# Reading the interface of a minibinder for a zebra mussel B box protein

The target is a B box-type domain-containing protein from the zebra mussel, Dreissena polymorpha, and the sequence used here may be just one domain of it.

Target sequence: MLIRNVYTSSFCSRSDDELGFYCRKCAIPICLRCKVTVHEQNTTGNLSDVAFEIRVLLTDMLKCAQGVLPKFHGHFNDMTYYSDHLEKEREKLKEEIIEQVRSELFL

Starting binder, 94 residues: SSFFANFDNMSKEEKSELFEAILLIIIKLLKIGTEEAIEDAEESFEEVIEIAKKDEQVAEIVEEILIEFAKSGNPDEAKAGKHMLKAFKKALKN

The two are predicted to dock like this:
């Protein structure tokens, strides 16, 4: 598949254990050993459940882009369920959108 | 907010925000790295490509976003941006 190989492994680099959990604070997948040690006090979730939550939102956004869903604004607000990491990565785009809008208003 | 309920009524800037969010979510699924998450990321990226094949404005928007990801100071985003840009450009030539 065209983009399958971007990231290398579903195994923990520390222990070779399977990555079965997700640390919401650190925004990374983790193994059970890391969950109960390094990430012990962090909010975590089952990795499959977190991936499913993300997939549902992605599906709705794609349906909006395909003209199937009439309400993008409501689904955009659902994006606030994402981790701080995802929101921080969006900061650059938000600044660019604001600058583009300002440019259009001052034609 | 300047976001609208209907894609056809969205400005270029609003469409760009939507596709950046879609592409960042695809990256997050690739980082999660379960077989199911990778399959979802691949299927979603193929849907982005299909939309871009039918809408030249979307093709331009997506390419611009992937170029900016490839230049990102965030190493995970930069790595994903480079791979996705290569795949996107190859797919649009077909």
């Amino acid at each position: 598949m065209l983009i399958r190989n971007v990231y290398t492994s579903s195994f923990c680099s520390r222990s070779d254990d399977e990555l079965g959990f997700y640390c919401r604070k650190c925004a990374i997948p983790i193994c059970l050993r890391c969950k109960v040690t390094v990430h012990e006090q962090n909010t975590t979730g089952n990795l499959s459940d977190v991936a499913f939550e993300i997939r549902v939102l992605l599906t709705d956004m794609l349906k909006c882009a395909q003209g199937v869903l009439p309400k993008f604004h409501g689904h955009f607000n659902d994006m606030t369920y994402y981790s701080d990491h995802l929101e921080k990565e969006r900061e650059k785009l938000k600044e660019e959108i604001i600058e583009q809008v300002r440019s259009e208003l001052f034609l | 907010s300047s976001f609208f309920a209907n894609f056809d009524n969205m400005s270029k800037e609003e469409k760009s925000e939507l596709f950046e969010a879609i592409l960042l979510i695809i990256i997050k699924l690739l980082k999660i790295g379960t077989e199911e998450a990778i399959e979802d990321a691949e299927e979603s990226f193929e849907e982005v490509i299909e939309i871009a094949k039918k809408d030249e404005q979307v093709a331009e928007i997506v390419e611009e976003i992937l170029i900016e990801f490839a230049k990102s100071g965030n190493p995970d985003e930069a790595k994903a941006g480079k791979h996705m840009l290569k795949a996107f450009k190859k797919a649009l030539k077909n």

At the outset, the site takes in the target's N-terminal loop (M1 to Y7), strand residue Y22, and a helical face running from L47 to Q66. Binder helix 1 lies along that face, with helices 2 and 4 also reaching the target. All structures and binding changes here are computed predictions, and none has been observed experimentally.

Swaps are always in the binder. Each mutant is built on and compared with the current lead, initially the starting binder.

## Helices 1 and 2 and the binder's ends

The A5K+E46K form of the binder is predicted to grip the target about as tightly as the current lead, so neither swap is kept. Loop residue A5 has no regular partner, and K5 only grazes target C64. On helix 2, position 46 trades target M1 for L2. The binder repositions and reaches target R102 and L105, with no net benefit.

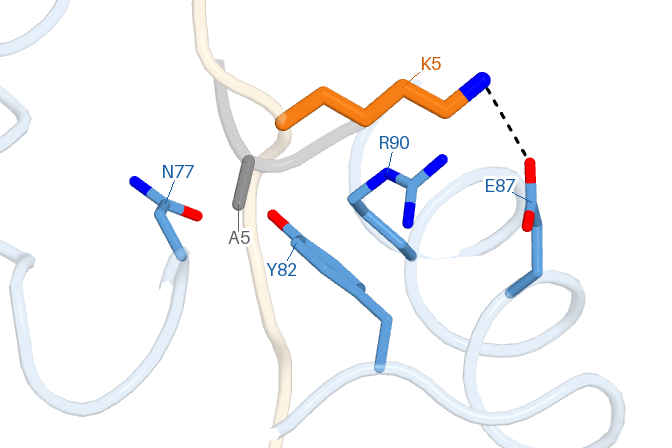
A5K near target N77, Y82, E87 and R90, with the old binder overlaid on the new pose and, as in all close-ups, the old side chain gray, the new one orange and target residues blue. The close-ups each come from a single predicted structure, whose polar contacts are dashed; the discussion ignores those that don't recur across predictions.

The L18Y+I32E mutant's affinity is estimated to be lower than the current lead's, and it cannot be placed reliably on the target. Both swaps are in helix 1, where L18 touches target M61, A65 and F72, and I32 sits among target Y22, L47 and A51. Burying a carboxylate there is probably costly, though the larger tyrosine may contribute.

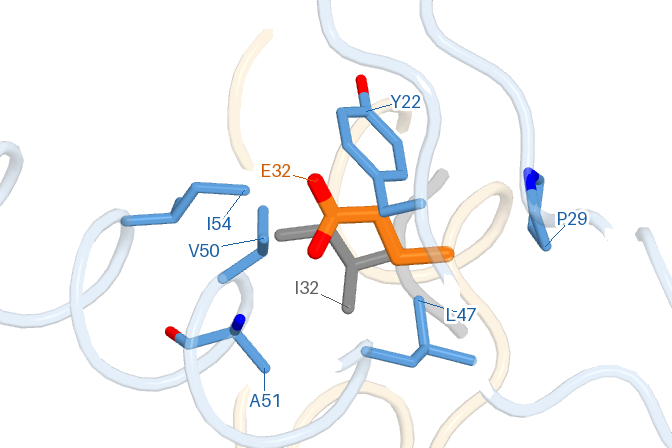
I32E with target Y22, P29, L47, V50, A51 and I54.

The E13F+L30I+K31I+S44Y mutant is expected to bind less tightly, and its binding geometry is uncertain. E13 has no lasting contact, but binder L30 covers target I3, V6 and Y7, K31 lies against target Y7, and S44 faces target L58. Branching at 30 and 31 or crowding at 44 could each spoil the fit.

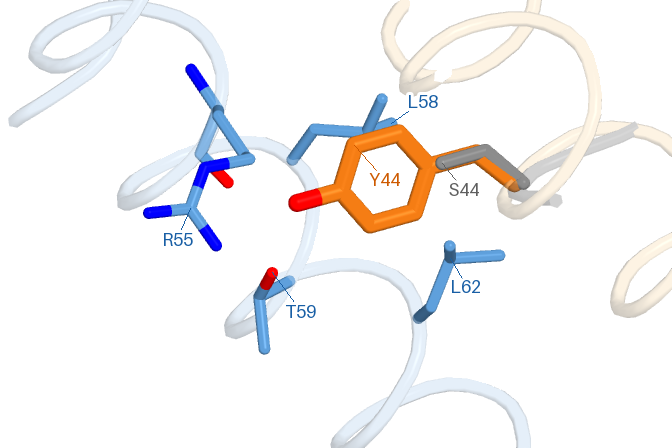
S44Y overlaid on the earlier design's pose, with target R55, L58, T59 and L62.

With N6S+L30A+I32S+N94Q, the modelled grip is weaker, and no dependable placement emerges. The two loop asparagines make little or no contact. The likelier problem is trimming L30 and I32, which removes nonpolar surface facing the target's N-terminal loop and its Y22/L47 patch.

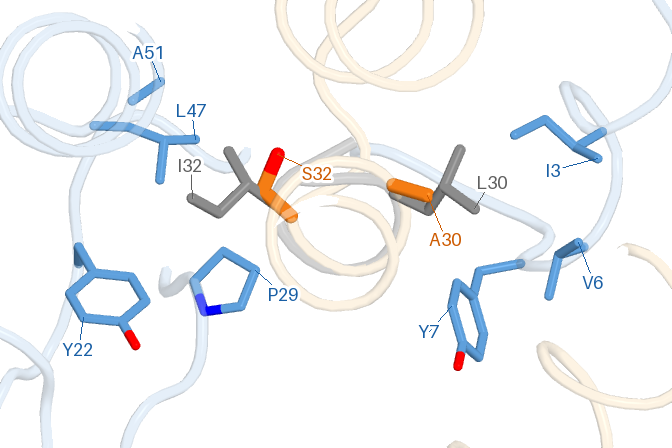
I32S and L30A overlaid on the earlier design's pose, with target I3, V6, Y7, Y22, P29, L47 and A51.

## The rim and the Y22 patch

For L24M+A87V, estimated affinity is close to the current lead's, and the lead stays. Neither side chain at 24 holds a target contact. On helix 4, V87 meets target M1 and I3 where alanine met L2, and binder H83 hydrogen bonds to the target L2 backbone as the complex rearranges. The extra contact brings no clear gain.

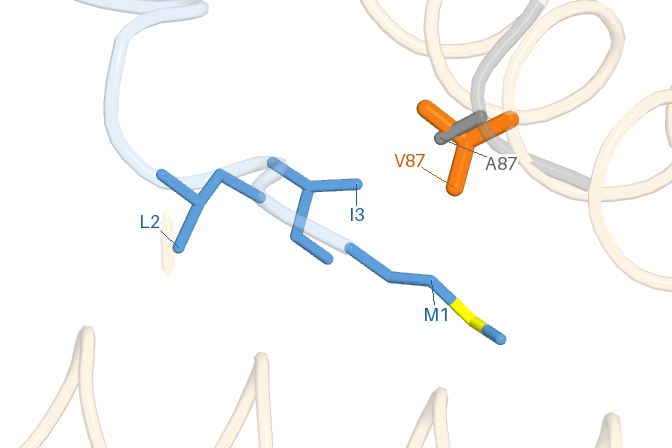
A87V with target M1, L2 and I3.

The E17I+I32M mutant is predicted to bind as tightly as the current lead and is not kept. In a shifted arrangement, position 17 goes from brushing target F76 to touching K94. M32 retains isoleucine's partners and adds target V50 and I54. Set beside the glutamate and serine mutants, this suggests that 32 needs a sizeable hydrophobe, with some freedom of shape.

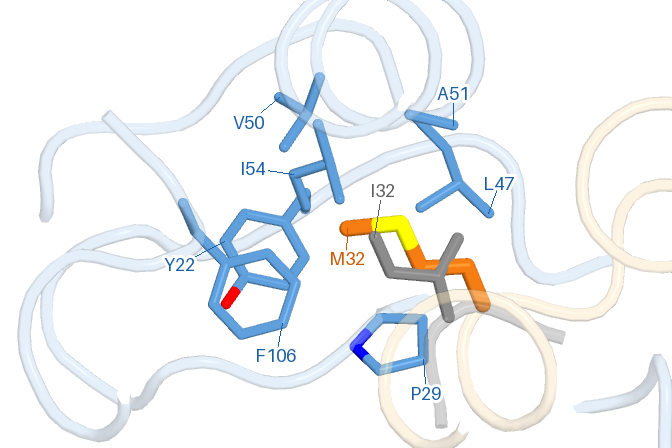
I32M with target Y22, P29, L47, V50, A51, I54 and F106.

The N6T+E47M form also has an essentially unchanged predicted grip, leaving the lead in place. T6 gives up a faint contact with target P70, which binder F4 picks up as the binder moves. M47 still rests against target L62 but loses glutamate's hydrogen bond to Q66, so that bond looks dispensable.

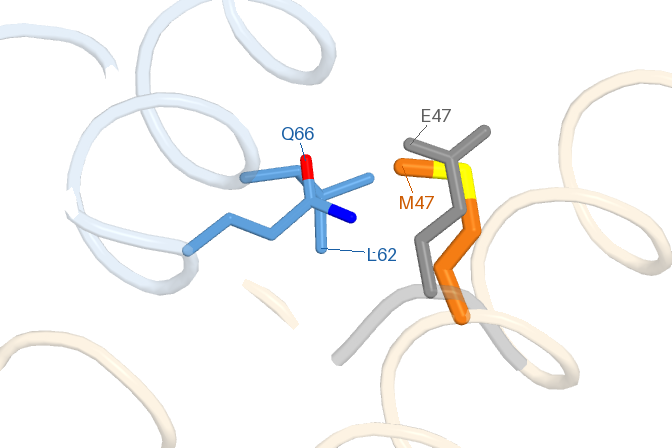
E47M with target L62 and Q66.

## The target's N-terminal loop and the middle of helix 1

The L24Q+I38K mutant's estimated affinity is higher, and it becomes the current lead. Q24, like leucine, has no steady partner, and K38 touches target R4 just as isoleucine did. The binder resettles: L30 reaches target R4, while E42 trades its R4 salt bridge for a hydrogen bond to the target I3 backbone. These contacts don't explain the gain, especially with lysine beside arginine.

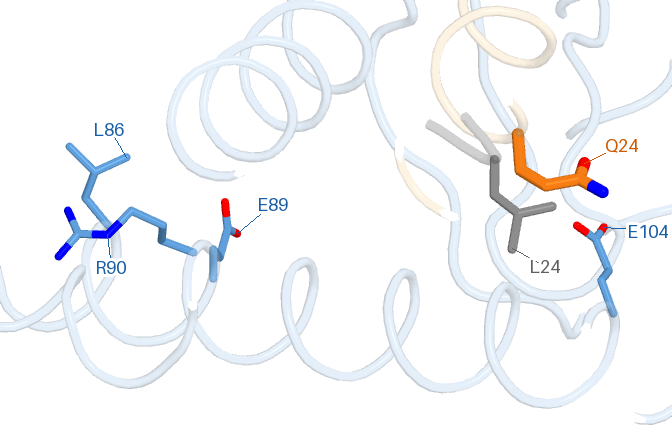
L24Q with target L86, E89, R90 and E104.

The E17D+E42Q mutant is computed to bind as tightly as the new lead, so it is set aside. Position 17 stays clear of the target. Binder E42 hydrogen bonds to the backbone of target L2, I3 and R4, and Q42 keeps the bonds to I3 and R4. A neutral amide can apparently do this job.

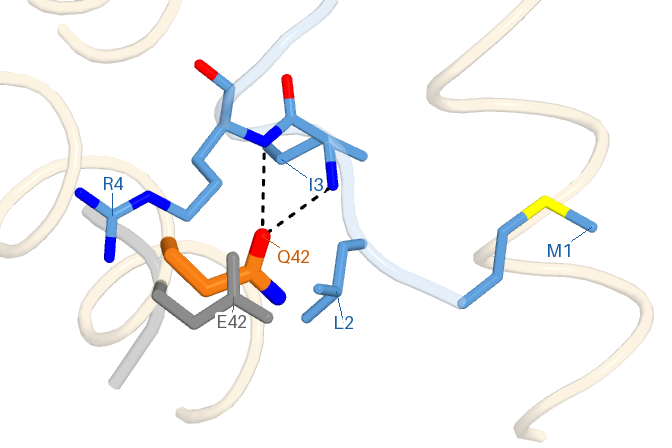
E42Q with target M1, L2, I3 and R4.

The L18M+A21M form is predicted to grip less tightly. Binder L18 touches target M61 and A65, but M18 keeps only A65. M21 meets target M61 as alanine did, and binder I25 loses it. The paired methionines seem to loosen the fit around M61, though their effects can't be separated.

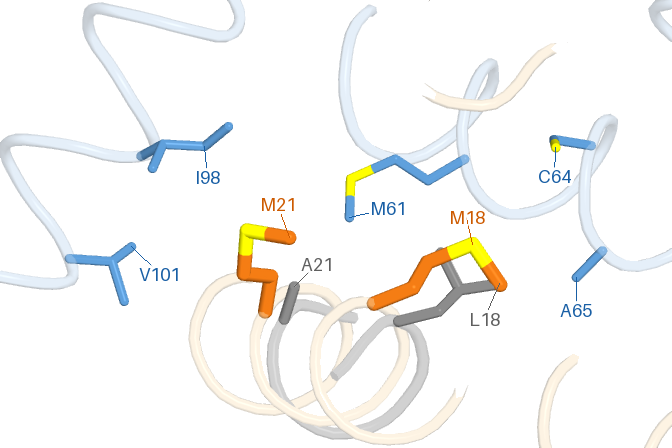
A21M and L18M with target M61, C64, A65, I98 and V101.

Estimated affinity is lower for I22W+E47K, whose position on the target is unresolved. Binder I22 nestles among target L58, M61 and L62, while E47 meets target L62 and Q66. Since 47 has already accepted methionine, the bulky tryptophan is the stronger suspect, although the charge reversal may matter.

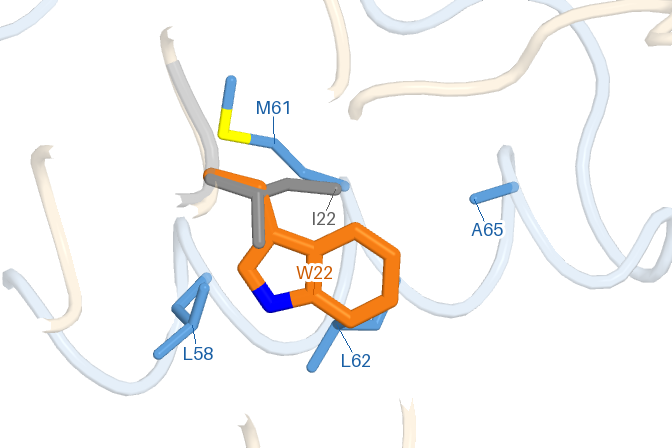
I22W overlaid on the earlier design's pose, with target L58, M61, L62 and A65.

The I25G+E39D mutant is expected to bind more tightly and takes over as the current lead. Binder I25 contacts target L57, L58, M61 and I97, whereas glycine only skims I54, L58 and M79. However, binder L29 gains target A51 and L58, and K31 hydrogen bonds to the target A27 backbone, so removing bulk may let helix 1 seat better. D39 also forms a salt bridge with target R4, which E39 scarcely met. Either swap could be responsible.

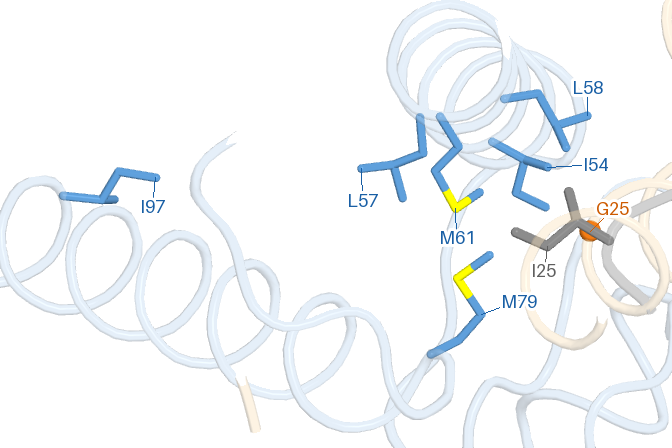
I25G with target I54, L57, L58, M61, M79 and I97.

The K12R+A21M+K28I+H83V form has a tighter predicted grip, and all four swaps are carried forward. Position 12 stays off the target. M21 extends alanine's contacts with target M61 and F76 to H75, M79 and L86. I28 keeps target I54 and exchanges M79 for Y22, Y82 and S83. On helix 4, V83 adds target M1 and I3 to histidine's contact with V6.

Broader nonpolar coverage plausibly explains the gain, without crediting any single swap. A21M also appeared in a mutant predicted to be weaker, so context probably matters: here L18 is intact and glycine occupies 25, one helical turn away.

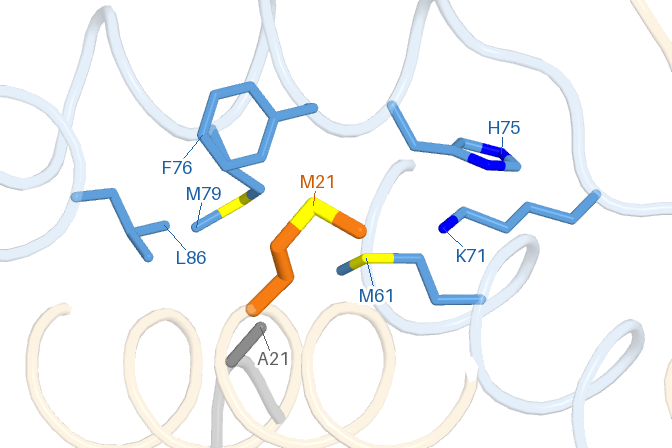
A21M with target M61, K71, H75, F76, M79 and L86.

## Along the target helix and around R4

The L29N+E77H mutant's affinity is estimated to be lower than the current lead's. Binder L29 spans target A51, I54 and L58, but asparagine retains only I54 as the binder shifts. On helix 4, H77 loses glutamate's hydrogen bond to target H85 and merely brushes Y7. A polar group on a greasy patch and the lost bond could both hurt.

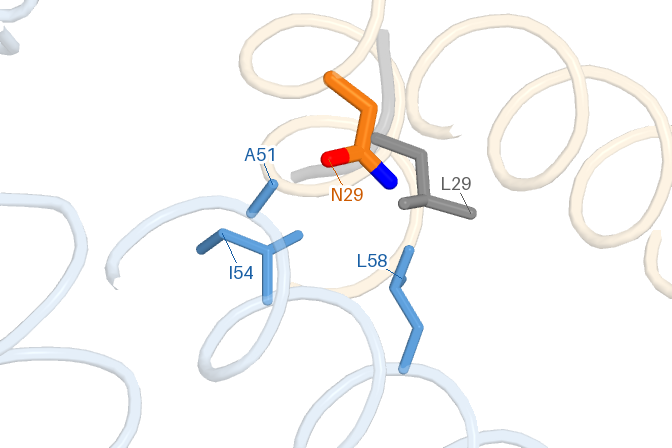
L29N with target A51, I54 and L58.

The E36N+E47R mutant is modelled as binding about as tightly, so the lead is unchanged. N36 drops a salt bridge with target R55, while R47 preserves both the contact with target L62 and the hydrogen bond to Q66. Positive charge at 47 thus seems tolerable, which further implicates tryptophan in I22W+E47K.

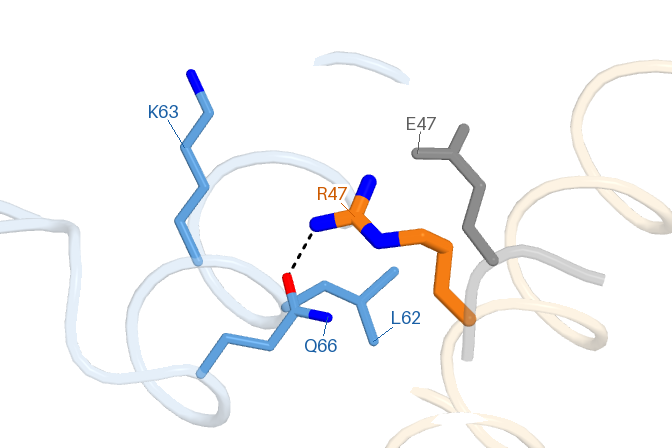
E47R with target L62, K63 and Q66.

The K31D+E42M form is predicted to grip far less tightly. Binder K31 lies against target Y7 and bonds to the A27 backbone; short, acidic D31 does neither and only grazes target T8 and P29. M42 touches target M1, I3 and R4 but cannot keep glutamate's salt bridge to R4. The binder moves, and its L30 loses target I3 and Y7. Losing both polar anchors probably unseats this end.

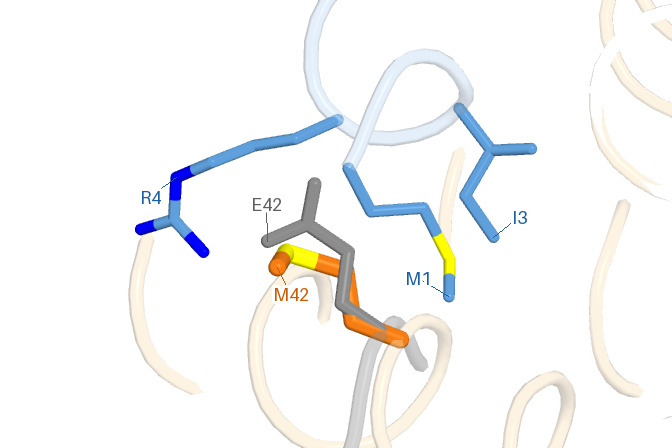
E42M with target M1, I3 and R4.

For I22V+K31L+A41M+S44W, estimated affinity is far lower, with no trustworthy binding arrangement. Valine shortens binder I22's reach toward target L58, M61 and L62, and leucine cannot supply K31's hydrogen bond. A41 only skirts target I3, and S44 target L58 and L62, so large replacements may crowd the interface. Blame can't be assigned to one swap.

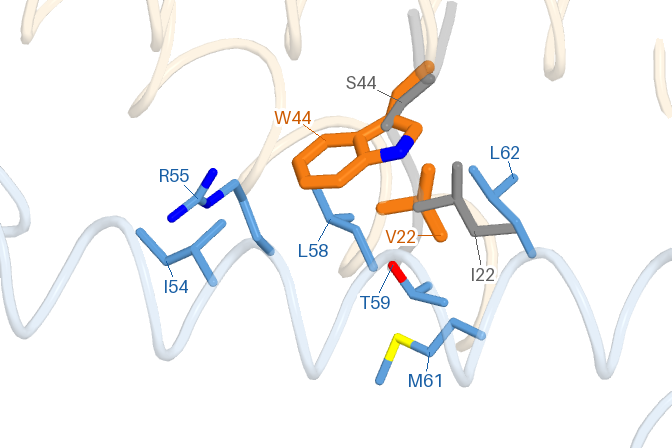
I22V and S44W overlaid on the earlier design's pose, with target I54, R55, L58, T59, M61 and L62.

## What this target wants from a binder

The best design overall carries K12R+A21M+L24Q+I25G+K28I+I38K+E39D+H83V. Its predicted binding is far better than the starting binder's, and its interface is modelled with confidence.

Final sequence: SSFFANFDNMSREEKSELFEMILQGIIILLKIGTEEAKDDAEESFEEVIEIAKKDEQVAEIVEEILIEFAKSGNPDEAKAGKVMLKAFKKALKN

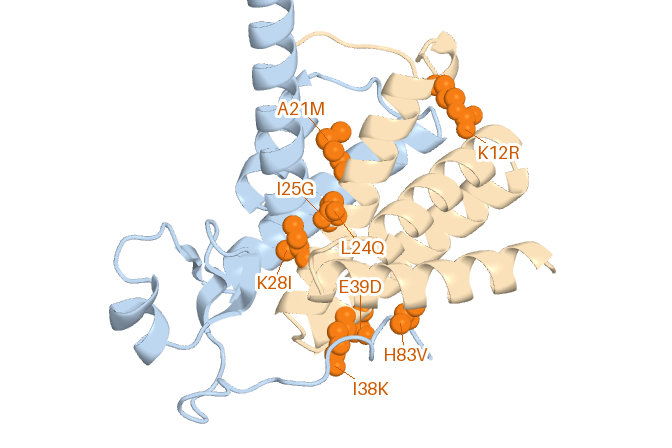
The final complex, with the target pale blue, the binder pale orange and side chains that differ from the start as orange spheres.

Every swap was tested alongside others, so single-position preferences are inferences. The predictions favor an aliphatic face on binder helix 1: L18 and I22 around target M61, I28 and L29 around target I54, L30 on the target's N-terminal loop, and isoleucine or methionine at 32 against target L47 and A51. Methionine at 21 is favored in the setting with L18 and G25, and valine at 83 suits target M1, I3 and V6.

Among the binder's polar residues, they favor K31 reaching the target A27 backbone, D39 near target R4, glutamate or glutamine at 42, and E77 facing target H85. Binder positions 17, 36 and 47 look more forgiving.

The predictions argue against polar residues at binder 29 or 32, replacing L30 or K31, resizing I22, methionine at 42, and large aromatics at 18 or 44.